User: A lone glutamate sits at one end of a largely hydrophobic strand on my target, a POTRA domain-containing protein from unclassified Chloroflexota.

The target sequence is: MNRRTHVLWVFVLLTACASQAGPRLETADDVLGALEDAGAVIAETAILAHPRLGAPGRVWQVNRSLVQITEFESEAARQAVSDRLSPDGLTLDGQPLVWSDRPHLWAIGRVIVVYEGMDGPTILLLSGLLGDPLTTQPGADAPYPPAVTAAISALADDLAIDPATVEVVSFEEAEWPDACLGAAGPGEACAEVVTPGWRVILQAVGETYELRTDLIGSDVRGF

The starting minibinder is: MKEVDPESESFKKAYKILKKLVPDMADLLENDFGVKVYEEFKDGKSYIVFESEDGMEIYINKQ

Structure prediction before any mutation:
Amino acid sequence: MNRRTHVLWVFVLLTACASQAGPRLETADDVLGALEDAGAVIAETAILAHPRLGAPGRVWQVNRSLVQITEFESEAARQAVSDRLSPDGLTLDGQPLVWSDRPHLWAIGRVIVVYEGMDGPTILLLSGLLGDPLTTQPGADAPYPPAVTAAISALADDLAIDPATVEVVSFEEAEWPDACLGAAGPGEACAEVVTPGWRVILQAVGETYELRTDLIGSDVRGF
Amino acid sequence: MKEVDPESESFKKAYKILKKLVPDMADLLENDFGVKVYEEFKDGKSYIVFESEDGMEIYINKQ
């Protein structure tokens, strides 16, 4: 009387994910989900029935910024539009696009995502989720706040370069912990007073610089 | 089509958003150039709608 417990070796083909296509953002809902998963606060804000990009756009508040998402019928339909954008985002196939602020455009799957502005956290969030924007020189003609202009001039002077060659990556309002913008030099005494100003990210001569300013740019630091 | 009180807080909020998104239409409205403003219920939400004479429509959520 031999009891043998046979362990049935079920050959489960461990298909290393038959659906092994990595997660890819294809639709507006995919982008919104990724933004929510990244901790962004999202609210639907507007519908633009008049298309700037050849399809209607939906506008969402994403934290403190307005972000437009235009969804096309296919990735091919989206590519046909995004392939014709100028590097500054101001023309589509030579035709003017009118923006209210510096346009940043990302293309992924079936969507183009648009952010008009220079809020550093918004640009970083969208770039981190969507990759590099299509707009490599966004809105070169739009005016900067005075403190940002001062930061450009200060960096250009320090590097002995033409200010026109300095690229603004982003800027945001900031509150610094002291009168030296949290960037005191060696042995510098700083009044412990919260100082409003700007955080400015610049790129020049292949390097990236974080500069700190007061409100009007009378004090610029971070070389 | 419901009239919108231009002194209401919902209109003031919507107008700020319109100026950010479509400043040309905001300018037309300020100069009394044929922009219709009304409320509309769409997809379960209430909107303030700005409509130009050429039929461009901007729906701004009343939230």
């Amino acid at each position: 009387m031999n009891r043998r417990t046979h362990v049935l070796w079920v050959f489960v083909l461990l298909t290393a994910c038959a659906s092994q296509a990595g997660p890819r953002l294809e639709t507006a809902d995919d982008v919104l989900g990724a933004l929510e998963d990244a901790g962004a606060v999202i609210a639907e804000t507007a519908i633009l029935a008049h298309p700037r990009l050849g399809a209607p756009g939906r506008v969402w508040q994403v934290n403190r910024s307005l972000v437009q998402i235009t969804e096309f019928e296919s990735e091919a339909a989206r590519q046909a539009v995004s392939d014709r954008l100028s590097p500054d985002g101001l023309t589509l196939d030579g035709q003017p696009l009118v923006w209210s602020d510096r346009p940043h455009l990302w293309a992924i799957g079936r969507v183009i995502v648009v952010y008009e502005g220079m809020d550093g956290p918004t640009i970083l969030l969208l770039s981190g989720l969507l990759g590099d924007p299509l707009t490599t020189q966004p809105g070169a003609d739009a005016p900067y706040p005075p403190a940002v202009t001062a930061a450009i001039s200060a960096l250009a002077d320090d590097l002995a370069i033409d200010p026109a060659t300095v690229e603004v990556v982003s800027f945001e309002e900031a509150e610094w912990p002291d009168a030296c913008l949290g960037a005191a030099g060696p042995g510098e005494a700083c009044a412990e007073v919260v100082t409003p100003g700007w955080r400015v990210i610049l790129q020049a001569v292949g390097e990236t610089y974080e500069l700190r300013t007061d409100l009007i740019g009378s004090d610029v630091r971070g070389f | 089509m419901k009239e919108v009180d231009p002194e209401s807080e919902s209109f003031k909020k919507a107008y700020k958003i319109l100026k950010k998104l479509v400043p040309d239409m905001a300018d037309l409205l300020e100069n009394d150039f044929g922009v219709k403003v009304y409320e509309e219920f769409k997809d379960g939400k209430s909107y303030i709608v700005f409509e130009s004479e050429d039929g461009m429509e901007i729906y701004i959520n009343k939230q």

How do they meet?

Advisor: The binder's third strand pairs with the target's Thr45, Ile47 and Ala49, and its first helix lies against target Val59 and Leu66. That glutamate, Glu44, forms a salt bridge with binder Lys45. All structures and outcomes here are computed, so however plausible, they remain unmeasured. Each design changes only the binder and is compared with the parent sequence, the best so far.

User: What about proline in place of Ala26, isoleucine in place of Val35 and arginine in place of Tyr59?

Advisor: This ranks worse. Position 59 keeps its backbone pairing but stops packing on target Ile47 and Ala49, which probably suit a ring better than a flexible, charged chain. The other positions make no lasting contact.

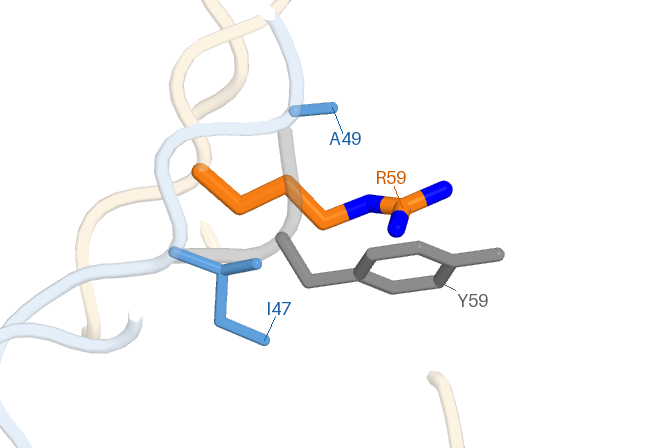
Arginine in place of Tyr59 near target Ile47 and Ala49, with old side chains gray, new ones orange and target residues blue. Throughout, dashed lines are the polar contacts of just the one model drawn; the text goes by what most predictions agree on, which may be fewer bonds.

User: Phenylalanine in place of Leu21, with valine in place of Lys45?

Advisor: The predicted effect is negative. Phenylalanine adds target Leu48 and Gln68 to leucine's partners, but valine gives up the Glu44 salt bridge, and binder Pro23 leaves target Ser100.

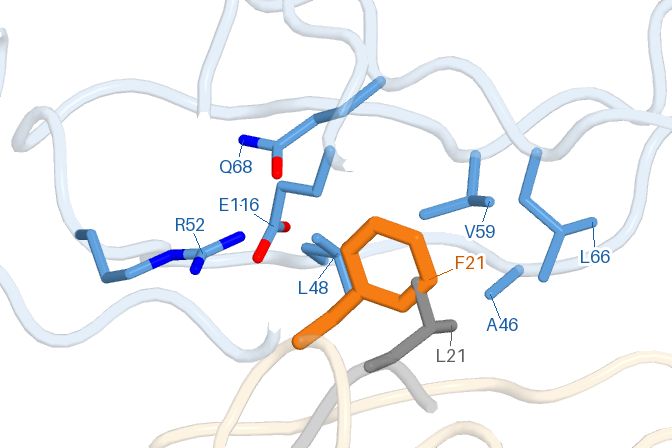
Phenylalanine in place of Leu21, with target Leu48, Val59, Leu66 and Gln68.

User: Leucine in place of Lys42, lysine in place of Glu57 and leucine in place of Asn61?

Advisor: This ranks better and becomes the parent sequence. Leu42 grazes target Ile47, and Lys57 keeps the backbone bond to Ala49. Leu61 loses asparagine's hydrogen bond to Glu44 but still pairs with and packs against Thr45. Added hydrophobic surface may help, though no change is tested alone.

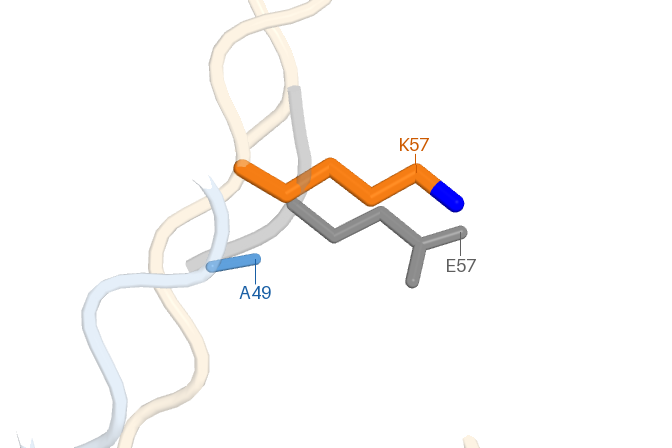
Lysine in place of Glu57, beside target Ala49.

User: Threonine in place of Ile58, histidine in place of Ile60 and phenylalanine in place of Leu61?

Advisor: It scores far below the parent, with no reliable placement. The old side chains lay along target Leu48, Ala46 and Thr45; polarity or bulk may disrupt that fit.

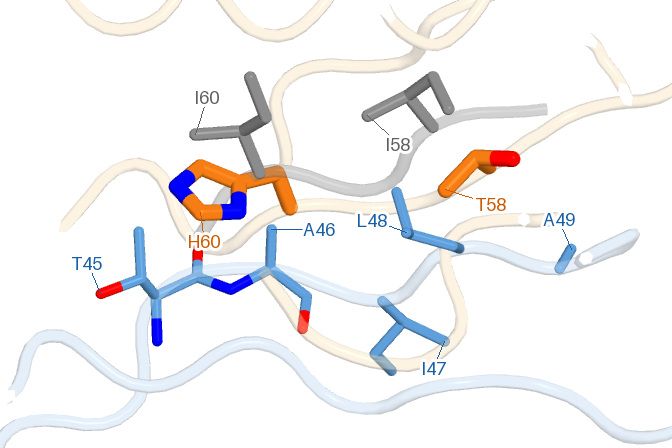
Threonine in place of Ile58 and histidine in place of Ile60, overlaid on the parent pose along target Thr45 to Ala49.

User: Lysine in place of Leu21, and phenylalanine in place of Tyr47?

Advisor: These are expected to hurt badly. The binder relocates, with Phe47 leaving target Ile47 for Tyr144, Val168 and Phe171. Position 21 loses its contacts, perhaps because the Leu48, Val59 and Leu66 patch disfavors charge.

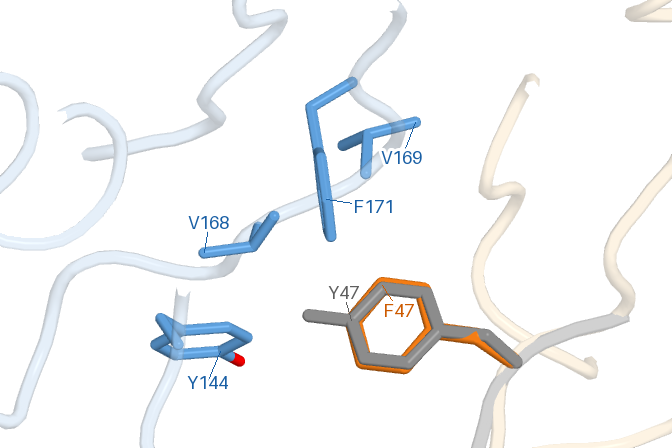
Phenylalanine in place of Tyr47 near target Tyr144, Val168 and Phe171, with the old binder overlaid on the new pose.

User: Leucine in place of Lys57, and threonine in place of Leu61?

Advisor: The pair is predicted to be harmless, but the parent stays. Leu57 adds packing on target Ala49, and Thr61 adds hydrogen bonds to the Glu44 and Thr45 backbone, without net benefit.

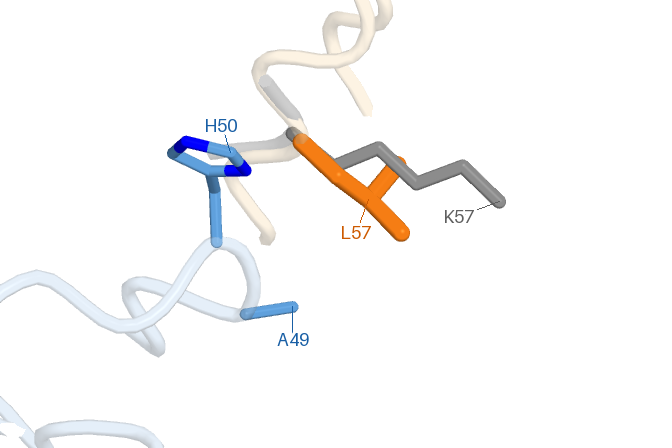
Leucine in place of Lys57, near target Ala49 and His50.

User: Tryptophan in place of Lys20, valine in place of Leu21 and arginine in place of Leu61?

Advisor: The design ranks worse. Tryptophan trades a hydrogen bond to target Arg64 for contacts with Ser100, Asp101 and Glu116, while the shorter valine loses Leu66. Arg61 still holds Thr45, but binder Pro23 and Tyr59 lose packing on Ser100 and Ala49, respectively.

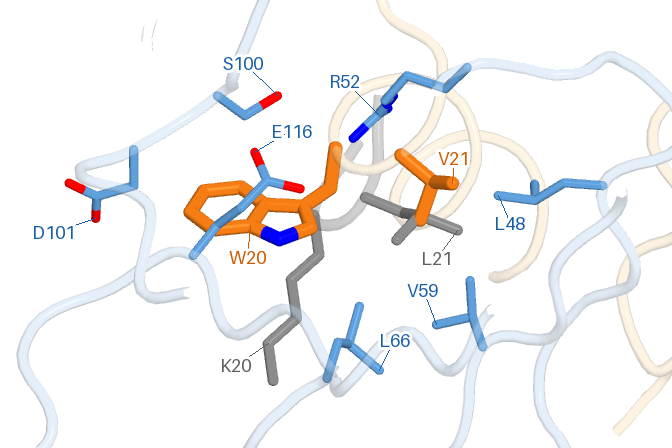
Tryptophan in place of Lys20 and valine in place of Leu21, around target Leu48, Leu66 and Ser100.

User: Arginine in place of Asp24, and histidine in place of Tyr59?

Advisor: It scores level with the parent, which stays. Position 24 loses only a faint touch on target Val98. Histidine keeps Ile47 covered, suggesting a smaller ring can serve, while binder Lys57 takes over the Ala49 packing.

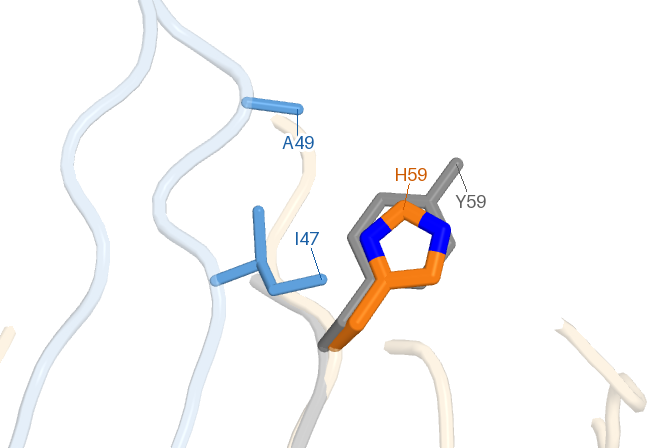
Histidine in place of Tyr59, with target Ile47 and Ala49.

User: Leucine in place of Tyr47, aspartate in place of Met56 and asparagine in place of Tyr59?

Advisor: The predicted effect is strongly negative, and the binder's position becomes uncertain. Both rings that covered target Ile47 are gone, a plausible cause, though the new charge near His50 could contribute.

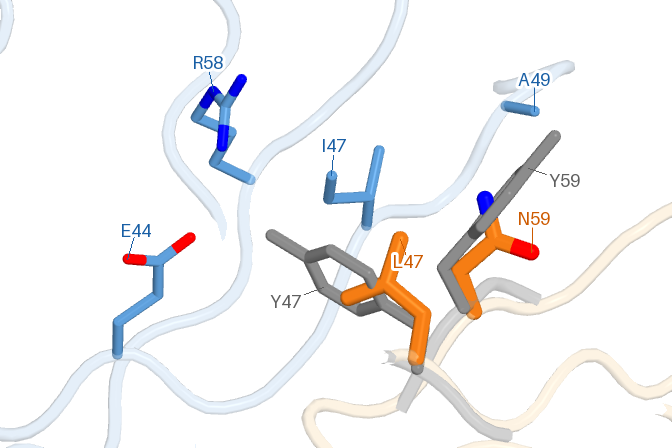
Asparagine in place of Tyr59 and leucine in place of Tyr47, overlaid on the parent pose near target Glu44, Ile47 and Ala49.

User: Proline in place of Met1, and valine in place of Ile60?

Advisor: This scores above the parent and replaces it. Position 1 makes no lasting contact, and valine brushes target Thr45 and Ala46 as isoleucine did. Binder Leu61 gains packing on Glu44, but the contacts otherwise explain little.

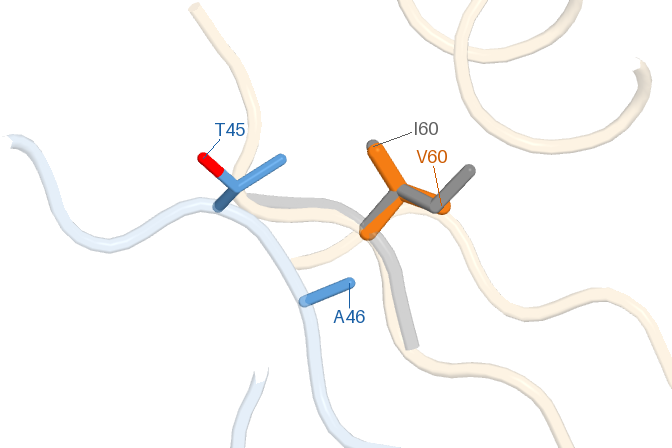
Valine in place of Ile60, beside target Thr45 and Ala46.

User: Threonine in place of Ile17, arginine in place of Lys45 and serine in place of Tyr47?

Advisor: Together they are predicted to be harmful. Thr17 only skims target Thr45, where isoleucine packed. Arginine keeps the Glu44 bridge but approaches target Arg58, a possible repulsion. Serine loses tyrosine's Glu44 hydrogen bond and Ile47 packing.

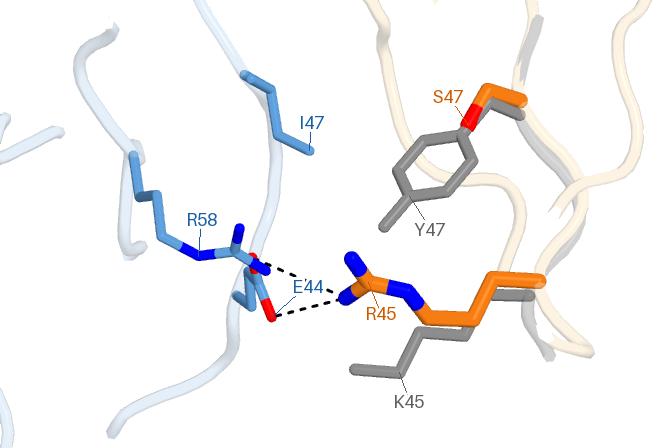
Arginine in place of Lys45 and serine in place of Tyr47, with target Glu44, Ile47 and Arg58.

User: Proline in place of Glu3, aspartate in place of Val22 and valine in place of Ile58?

Advisor: It ranks about the same, so nothing carries forward. Val58 still packs on target Leu48, Asp22 grazes His50 instead of Leu48, and Pro3 has no stable partner. Binder Leu21 gains Leu48 while Leu61 loses its Glu44 packing.

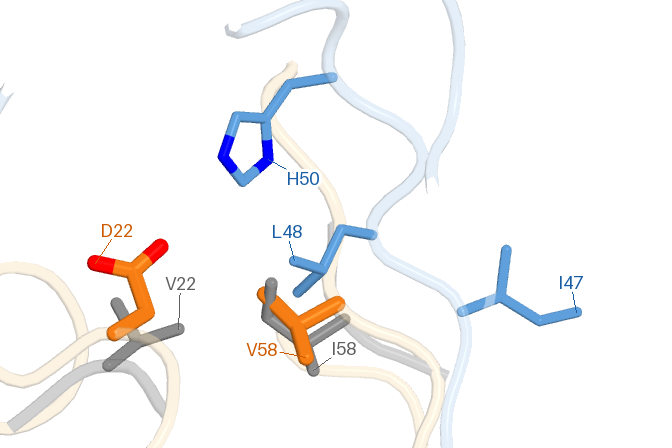
Valine in place of Ile58 and aspartate in place of Val22, near target Ile47, Leu48 and His50.

User: Glutamate in place of Gly55, and histidine in place of Leu61?

Advisor: It ranks much worse, without a dependable pose. Histidine may fit poorly where leucine packed on target Glu44 and Thr45, or the position near His50 may need glycine's flexibility.

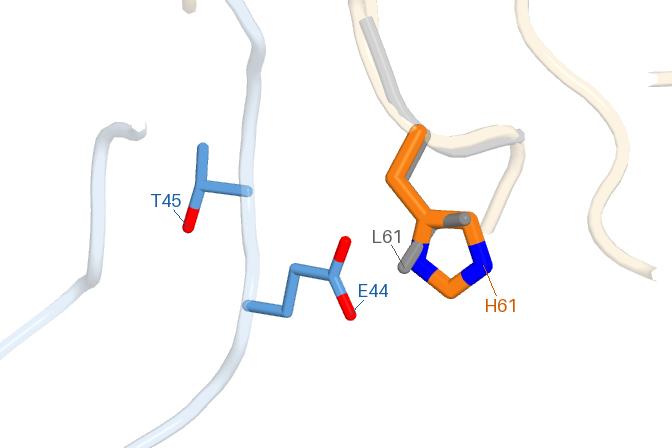
Histidine in place of Leu61, overlaid on the parent pose by target Glu44 and Thr45.

User: Valine in place of Tyr47, and isoleucine in place of Met56?

Advisor: Expect these to hurt. The binder shifts: position 47 leaves target Glu44 and Ile47 for Leu48, and position 56 leaves His50 for Trp99 and Ser100. The longer originals may help hold the alignment.

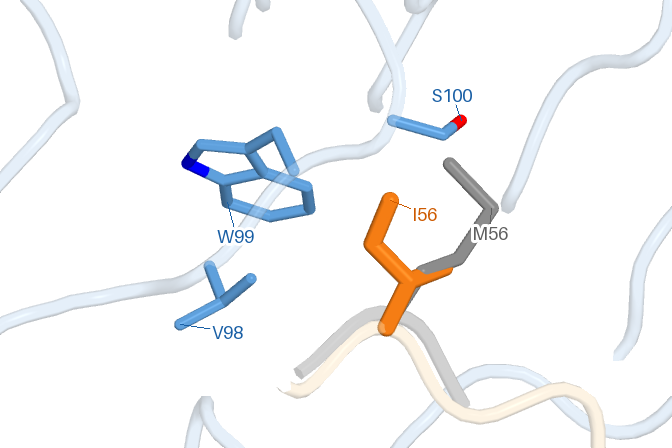
Isoleucine in place of Met56 near target Trp99 and Ser100, with the old binder overlaid on the new pose.

User: Lysine in place of Leu42, asparagine in place of Lys45 and serine in place of Leu61?

Advisor: This scores far below the parent, and no convincing complex emerges. Lys42 was tolerated at the start, so suspicion falls on removing the salt bridge and leucine's packing together at target Glu44.

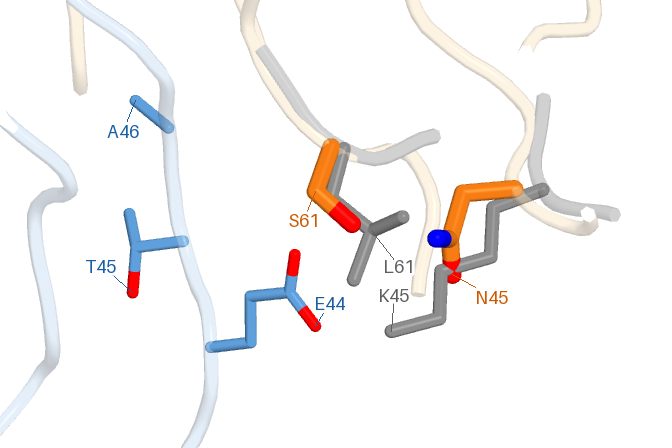
Serine in place of Leu61 and asparagine in place of Lys45, overlaid on the parent pose near target Glu44 and Thr45.

User: Alanine in place of Glu53, glutamate in place of Met56 and isoleucine in place of Lys57?

Advisor: They are predicted to be very harmful, leaving the pose unresolved. Glu53 had no lasting contact, and position 57 tolerated leucine, so losing methionine's packing on target His50 is a plausible, unproven cause.

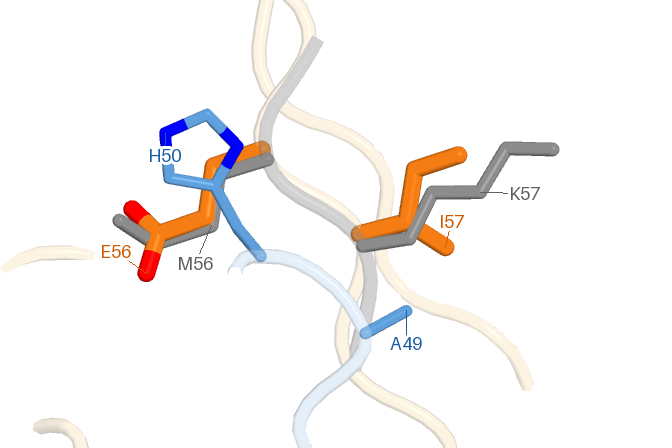
Isoleucine in place of Lys57 and glutamate in place of Met56, overlaid on the parent pose by target Ala49 and His50.

User: Which design comes out best?

Advisor: The one carrying Pro1, Leu42, Lys57, Val60 and Leu61, which ranks better than the start and has a confidently predicted interface.

Its sequence is: PKEVDPESESFKKAYKILKKLVPDMADLLENDFGVKVYEEFLDGKSYIVFESEDGMKIYVLKQ

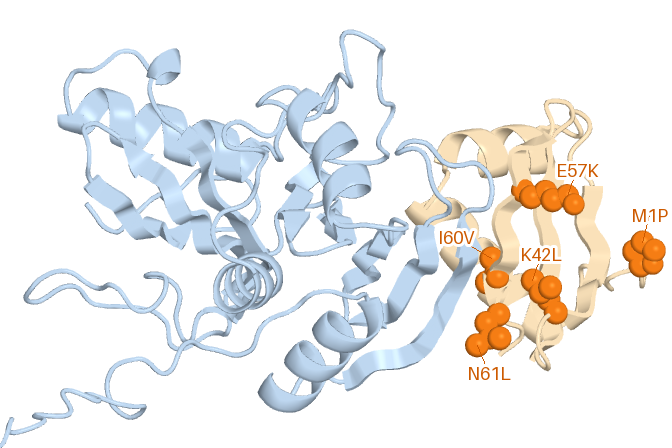
The final complex, target pale blue and binder pale orange, with changed side chains as orange spheres.

User: What does this target want from a binder?

Advisor: The predictions favor a strand pairing binder positions 57, 59 and 61 with target Ala49, Ile47 and Thr45. They prefer a ring at 59 over Ile47, isoleucine or valine at 58 against Leu48, methionine at 56 against His50, and leucine or threonine at 61. Target Glu44 suits binder Lys45 and Tyr47. On the binder's helix, they favor Ile17 against target Thr45, and Lys20 and Leu21 against Leu66.

Since changes always come in groups, the cautions are tentative: avoid acids at binder position 56, charge at 21, rings at 61, and giving up Lys45 or Tyr47.